# Side-chain replacements in a minibinder against a nucleotidyltransferase domain

The starting design was a helical minibinder of 92 residues that lay with its second and third helices against the target, a polymerase beta nucleotidyltransferase domain-containing protein from Pseudomonadota. All structures and binding effects described here were computed, not measured.

Target sequence: MPLDLRPDHLAMVMAILHRQVPDREVWAFGSRAKGGARRTSDLDLCVIGQTPLPYETAAHLRMDFSESDIPYTIDLVDWANTSPAFRRIIESERVVIKKPCG

Starting design: SQEELERLLERLKAAFAELEELAEESGVDLSKLKEYQVLQRLYSEAKKRNAEIAKMSEEDPGLERKQDKLEAKMNQLESDLNQLIEKLKAAQ

This is the structural model for those sequences.
């Protein structure tokens, strides 16, 4: 199932992710990844890593997304802070949208 | 589970209390610190979301997913709070 997201919104998301977390893998999950999204649905993103994001990085991501023209919420989840049960849900729905730059 | 969310809220409350006490001892005015303002807003949002989830039917097929997502967000908030606490301690 393709990611249910306008190409221009995806370009904005990718620009922010490349700037703020160039060395992280990022997955989309939730309704825009698994199906059933509405126009106003959140975009659920998970930043992959074994240690929590530095709080400054998380804050910069939130600020950059809030300053974009994207009209819905970008809901950012840090993998390091998820339970095993939630990880299984995320893995079952995931669309990999960004690999580490390298 | 709802029980885990309530325990996380109590831990967050305690972490804010520790941060506030440390700042008072250090002469730091938290009301001027954007980092604190953001964390307080996130805490308020987490409390509101928890109250909404607490009203959901136990048979709602989305309940567990919403609980797990909020748990992840609360864990992230706790991590952010602990990082800020450590920064203030290091500035001593």
């Amino acid at each position: 199932m393709p990611l249910d997201l306008r190409p221009d919104h995806l370009a904005m998301v990718m620009a922010i992710l490349h700037r703020q977390v160039p060395d992280r893998e990022v997955w989309a999950f939730g309704s825009r990844a698994k199906g059933g999204a509405r126009r106003t649905s959140d975009l659920d993103l998970c930043v992959i890593g074994q240690t929590p994001l530095p709080y400054e990085t998380a804050a910069h991501l939130r600020m950059d997304f809030s300053e974009s023209d994207i009209p819905y919420t970008i809901d950012l989840v840090d993998w390091a802070n998820t339970s095993p049960a939630f990880r299984r849900i995320i893995e079952s729905e995931r669309v990999v949208i960004k690999k580490p730059c390298g | 589970s709802q029980e885990e969310l309530e325990r996380l809220l109590e831990r967050l409350k305690a972490a804010f209390a520790e941060l506030e006490e440390l700042a008072e001892e250090s002469g730091v005015d938290l009301s001027k610190l954007k980092e604190y303002q953001v964390l307080q807003r996130l805490y308020s949002e987490a409390k509101k979301r928890n109250a909404e989830i607490a009203k959901m039917s136990e048979e709602d097929p989305g309940l567990e997913r919403k609980q797990d997502k909020l748990e992840a967000k609360m864990n992230q908030l706790e991590s952010d709070l602990n990082q800020l606490i450590e920064k203030l301690k290091a500035a001593q």

Helix 3 supplied most of the interface. Near its beginning, binder R65, K69 and K73 paired with acidic target residues, while binder D68 and A72 rested against target F86. Further along, binder N75 and Q76 met target N81, and binder D80, Q83 and K87 gathered around target Y55. From helix 2, binder E35 reached the same tyrosine and binder L42 touched target R62.

Each round was compared with the baseline, meaning the best design up to that point.

## Round 1: K73->R and Q83->I

In helix 3, binder K73 formed a salt bridge with target D75, while binder Q83 lay against target Y55 and hydrogen-bonded to the backbone of target L53 and Y55. Swapped into the baseline, the two replacements were predicted to impair binding severely, and they were dropped.

The variant could not be placed reliably on the target. Isoleucine cannot make the side-chain hydrogen bonds of glutamine, a plausible cost, but the effects of the two changes could not be separated.

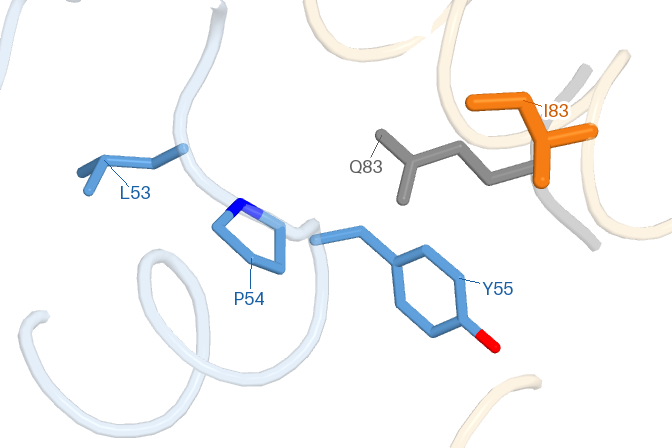
Binder Q83->I is shown with the old side chain in gray, the new one in orange and target L53, P54 and Y55 in blue. The close-ups each come from a single predicted structure, whose polar contacts are dashed; the text follows the consensus of the predictions, so the two can differ.

## Round 2: K73->V

Binder K73, the partner of target D75, was next replaced alone. Predicted binding with K73->V worsened sharply, and the baseline stood.

No dependable bound arrangement emerged. Valine is short, branched and nonpolar, so it probably suited neither the helix nor the polar surface opposite.

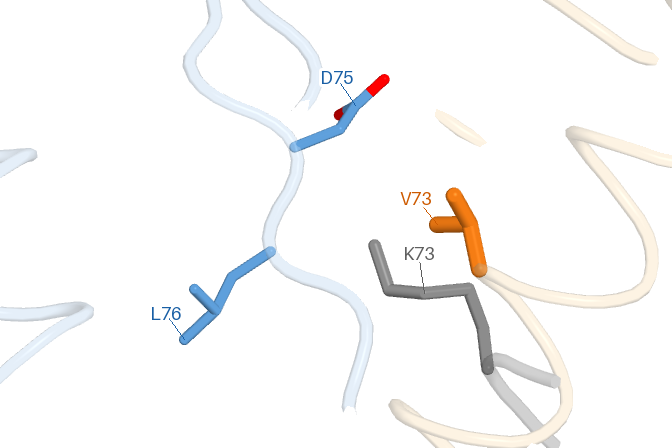
Binder K73->V is shown beside target D75 and L76.

## Round 3: R65->W and K69->G

Binder R65 paired with target E93 while sitting near the like charge of target K34. Binder K69 formed salt bridges with target D44 and D75 and leaned on target F86. The double variant was predicted to engage the target far less strongly than the baseline did, and it was set aside.

Its position on the target was uncertain. Removing positive charges from an acidic patch may have hurt, as may putting flexible glycine in a helix, though neither replacement could be blamed individually.

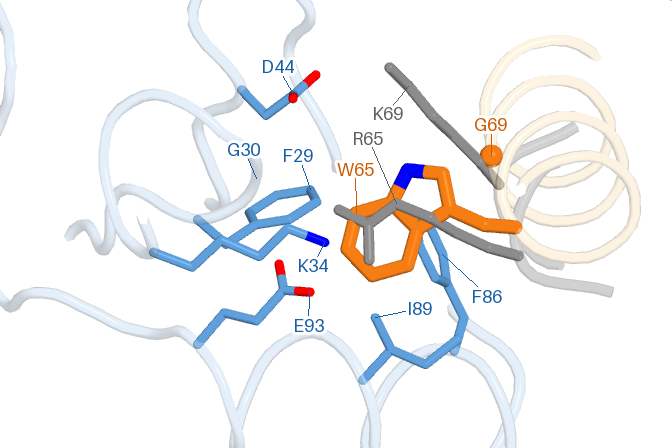
Binder R65->W and K69->G appear among target F29, K34, D44, F86 and E93.

## Round 4: S79->E

Binder S79, in helix 3, only grazed the target loop residues P52 and N81. Introducing S79->E greatly impaired modelled binding, so serine stayed.

The complex was too uncertain for contacts to be read. A longer, charged side chain may have been hard to accommodate between the two loops.

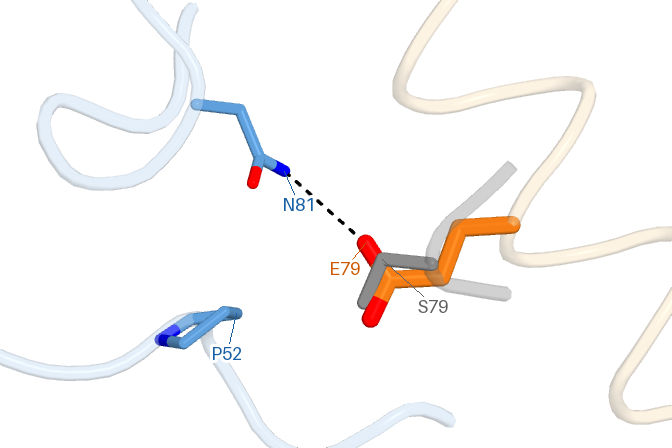
Binder S79->E is shown with target P52 and N81.

## Round 5: S79->Y

The same serine, with its light touch on target P52 and N81, became tyrosine. Computed binding with S79->Y worsened greatly, and the baseline was unchanged.

The ring settled against target P52, and binder Q76 gained a hydrogen bond to target N81. However, binder N75 lost its hold on that asparagine, and binder Q83 lost its bond to the backbone of target L53. Together with round 4, this suggested that a large residue here disturbed the seating of helix 3.

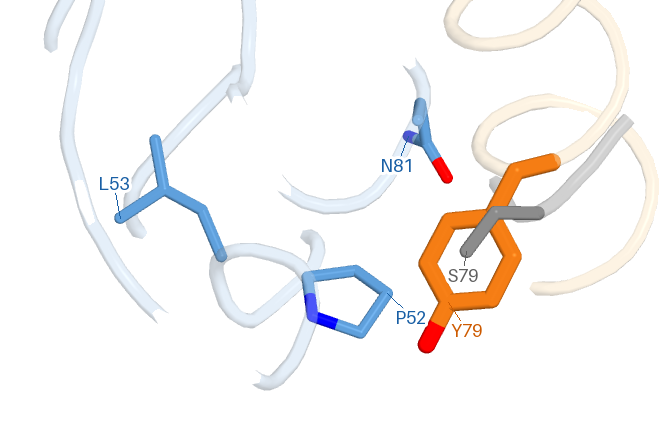
Binder S79->Y is shown with target P52, L53 and N81.

## Round 6: Q83->E

Binder Q83, which bonded to the backbone of target L53 and Y55, was exchanged for its acidic counterpart. The Q83->E variant was expected to engage the target much less strongly than the baseline did, and it was not kept.

No trustworthy placement was obtained. Glutamate has nearly the shape of glutamine but lacks the amide group that can donate hydrogen bonds to backbone carbonyls. Isoleucine in round 1 lacked it too, so that group probably mattered.

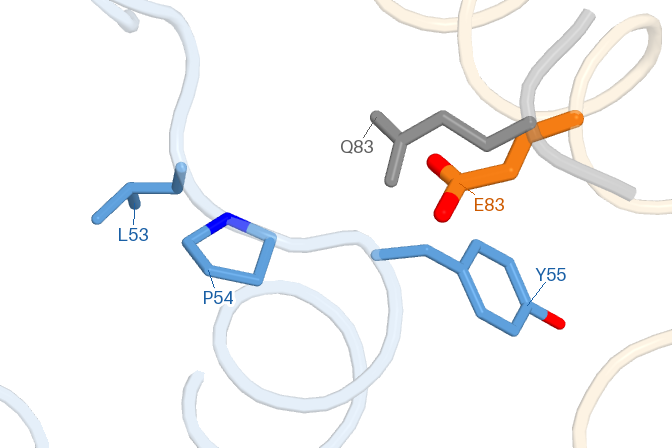
Binder Q83->E appears beside target L53, P54 and Y55.

## Round 7: K87->M

Near the end of helix 3, binder K87 lay against target Y55, hydrogen-bonded to it and formed a salt bridge with target E56. Placed in the baseline, K87->M did not appreciably alter predicted binding, and lysine was retained.

Methionine merely brushed target E56, while binder Q76 gained a hydrogen bond to target N81. The lysine's contacts may have contributed little, as is common for polar pairs near solvent, or the new bond may have offset their loss.

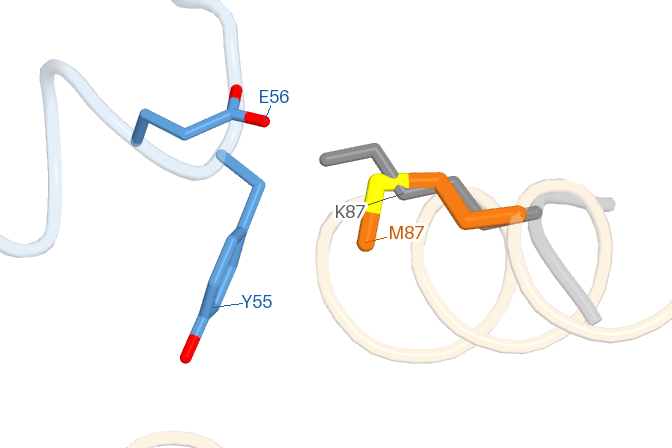
Binder K87->M is shown with target Y55 and E56.

## Round 8: K69->F

Binder K69, which bridged target D44 and D75 and touched target F86, became aromatic. Modelled binding with K69->F worsened markedly, and the replacement was dropped.

The ring touched target F29, D44, D75, V77 and F86, but the salt bridges were gone, and binder Q83 and K87 each lost part of their hold on target Y55. Broader contact probably could not repay the cost of covering acidic groups with no positive partner.

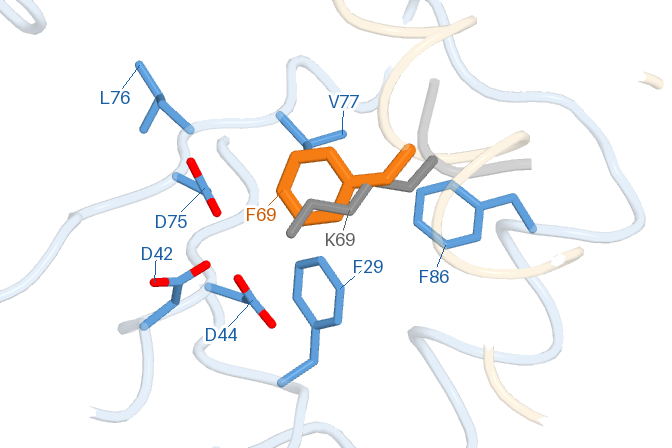
Binder K69->F appears among target F29, D44, D75, V77 and F86.

## Round 9: R65->E and Q83->M

Binder R65 paired with target E93 near target K34, and binder Q83 held the target backbone at L53 and Y55. The variant with both replacements was predicted to engage the target far more weakly than the baseline did, and it was discarded.

Its binding geometry remained unresolved. Losing the glutamine amide would fit rounds 1 and 6, but repulsion between the new glutamate and target E93 could also have contributed.

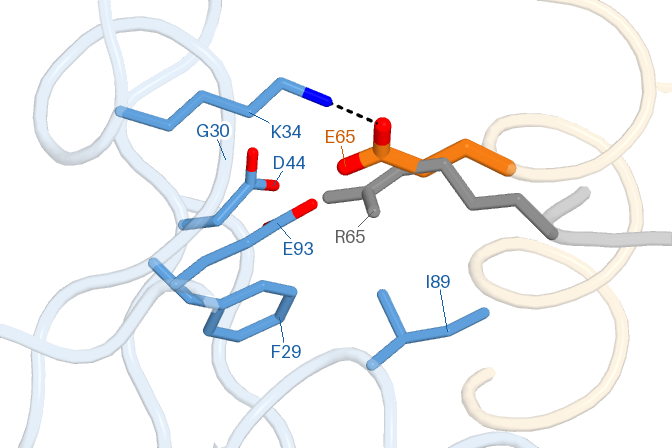
Binder R65->E is shown with target F29, K34, D44, I89 and E93.

## Round 10: E71->R

Binder E71, in helix 3, had no lasting contact with the target. Swapped into the baseline, E71->R impaired predicted binding and was not carried forward.

Arginine found no steady partner either. Binder Q76 gained a hydrogen bond to target N81, while binder Q83 lost its bonds to the backbone of target L53 and Y55. That loss may have mattered, but the contacts did not explain how so distant a replacement caused it.

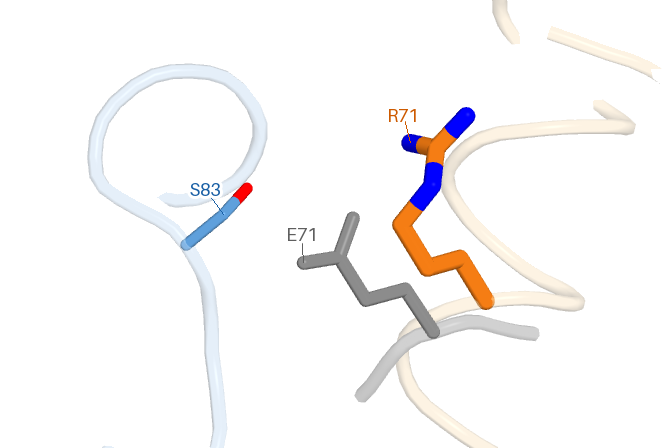
Binder E71->R is shown with target S83.

## Round 11: E35->F

Binder E35, in helix 2, rested against target Y55. Predicted binding with E35->F held about level, and the baseline kept its glutamate.

Phenylalanine spread over target Y55, E56, A59 and H60. Meanwhile the salt bridges from binder D80 to target R62 and from binder K87 to target E56 disappeared, so gains and losses may have cancelled.

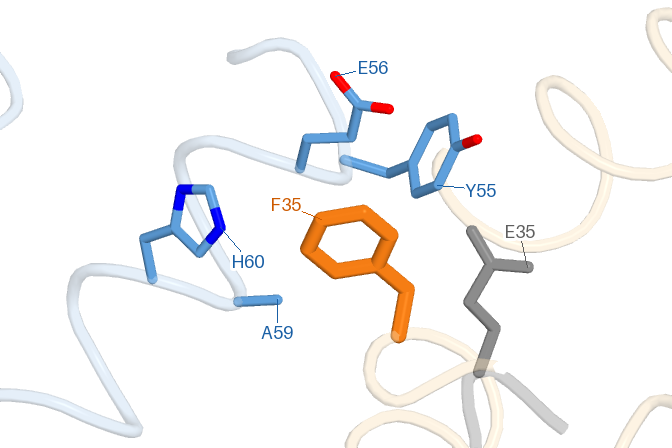
Binder E35->F appears beside target Y55, E56, A59 and H60.

## Round 12: A72->Q

Binder A72, in helix 3, nestled against target T82 and F86. The A72->Q variant was computed to engage the target much less strongly than the baseline did, so alanine stayed.

Glutamine kept those contacts and hydrogen-bonded to target T82 and the backbone of target N81. Binder V38 and R41 also reached target R62 and S66, respectively. Yet binder N75 let go of target N81, and binder Q83 lost its bond to target L53. The same losses occurred in round 5, suggesting that extra bulk had again shifted the helix.

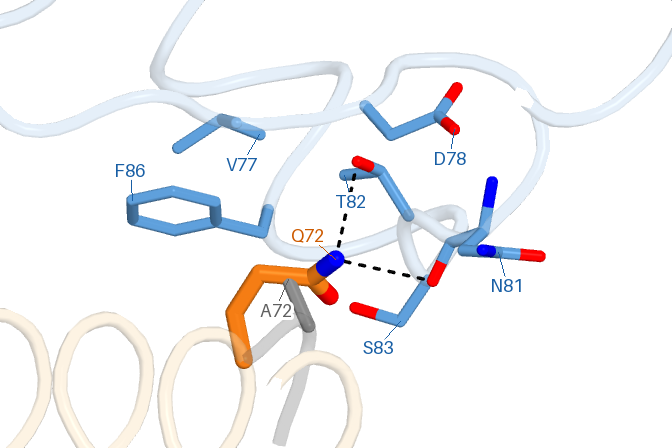
Binder A72->Q is shown with target D78, N81, T82 and F86.

## Round 13: D68->L

Binder D68, in helix 3, placed an acidic side chain against target F86. Introducing D68->L boosted predicted binding greatly, and this variant became the baseline.

Leucine covered both A85 and F86 on a target helix. Binder K73 gained a hydrogen bond to the backbone of target L76, and binder Q76 met target V77. A carboxylate is costly to strip of water beside a nonpolar patch, so leucine probably matched this surface better and let helix 3 settle closer.

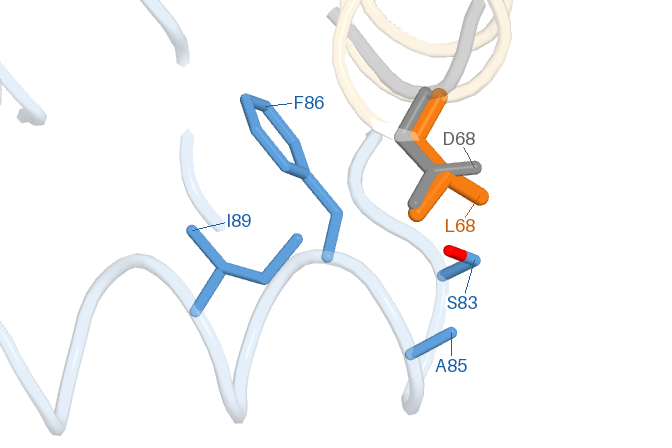
Binder D68->L appears beside target S83, A85, F86 and I89.

## Round 14: L42->M and K73->Q

Binder L42, in helix 2, touched target R62, while binder K73 held target D75 and the backbone of target L76. Predicted binding with the two replacements improved, and both joined D68->L in the baseline.

Methionine stayed against target R62, whereas glutamine only skimmed target D75. Binder K34 gained contact with target M63, and binder E35 and V38 with target A59, although binder D80 lost its salt bridge to target R62. A closer fit of helix 2 may have outweighed the lost charge pairs, but neither replacement could be credited alone.

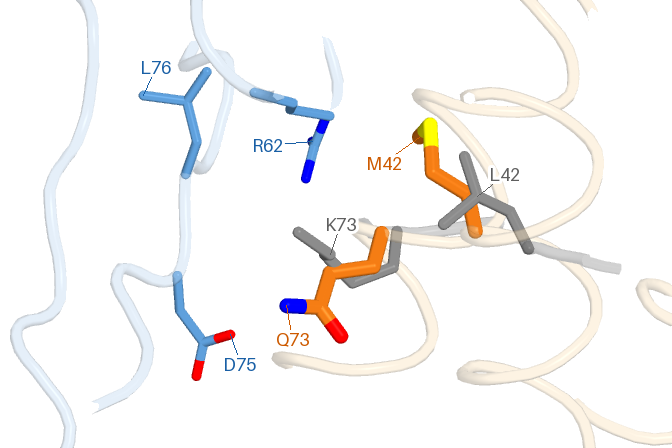
Binder L42->M and K73->Q are shown with target R62, D75 and L76.

## Round 15: Q76->R

In this baseline, binder Q76 hydrogen-bonded to the target strand backbone at L76 and D78 and touched target V77, D78 and N81. The Q76->R variant was predicted to engage the target far less strongly than the baseline did, and it was dropped.

Arginine formed a salt bridge with target D78 and bonded to the backbone of target L53, but it came near the positive target R62. Helix 2 also lost contacts with target A59 and M63. Repulsion and the loss of the strand hydrogen bonds probably outweighed the new pairings.

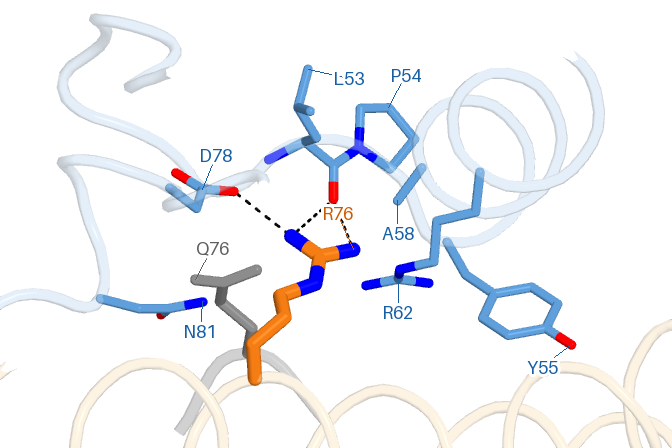
Binder Q76->R appears among target L53, R62, D78 and N81.

## Round 16: K34->W

Binder K34, in helix 2, lay against target M63. Swapped into the baseline, K34->W impaired modelled binding, so lysine remained.

Tryptophan reached target A59, H60 and M63, but binder E35 lost contact with target A59, and binder V38 with target M63. The large ring seemed to gain its surface at the expense of its neighbours.

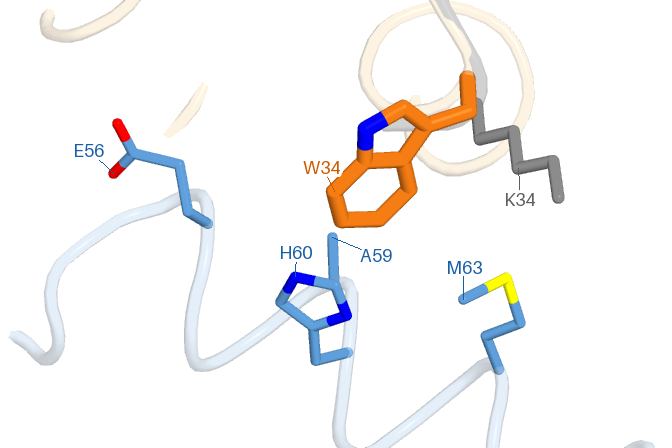
Binder K34->W is shown with target E56, A59, H60 and M63.

## Round 17: L39->M

Binder L39, also in helix 2, made no persistent contact with the target. Predicted binding with L39->M improved, and the replacement was kept.

Methionine reached target Y55. Its longer, unbranched side chain probably extended the nonpolar cover of that ring without crowding nearby residues.

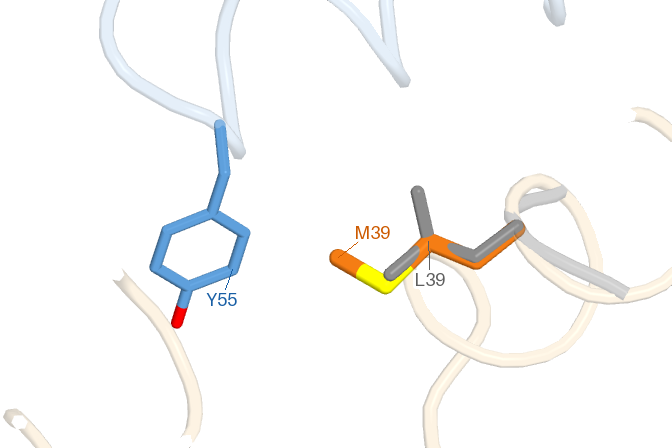
Binder L39->M is shown beside target Y55.

## The best design and what the target favored

The best design carried L39->M, L42->M, D68->L and K73->Q. It was predicted to bind far better than the start, with a confidently modelled interface.

Final design: SQEELERLLERLKAAFAELEELAEESGVDLSKLKEYQVMQRMYSEAKKRNAEIAKMSEEDPGLERKQLKLEAQMNQLESDLNQLIEKLKAAQ

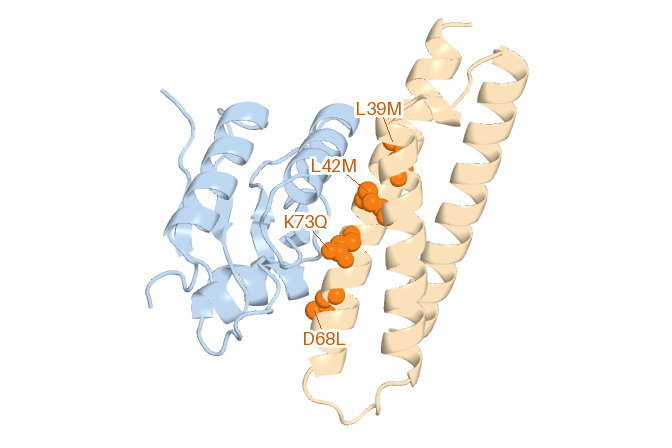
The whole final complex is shown with the target in pale blue, the binder in pale orange and the side chains that differ from the start as orange spheres.

Along binder helix 3, the predictions favored a nonpolar residue at 68 against target A85 and F86, and a positive one at 69 for target D44 and D75. They favored neutral amides at binder positions 75, 76 and 83, facing the target's strand, its N81 loop and its backbone at L53 and Y55. Binder positions 72 and 79 did best when small. Position 73 accepted polar glutamine, at least alongside L42->M and D68->L, whereas valine fared poorly in the starting design.

On binder helix 2, the preferred design had flexible methionines at 39 and 42, against target Y55 and R62. Binder positions 35 and 87 each tolerated a nonpolar replacement without benefit.

The predictions argued against removing the binder's charge at 69 or its amide at 83, placing arginine at 71 or 76, and adding bulk at 34, 72 or 79. They generally favored added nonpolar contact that left binder N75 and Q83 bonded to the target backbone.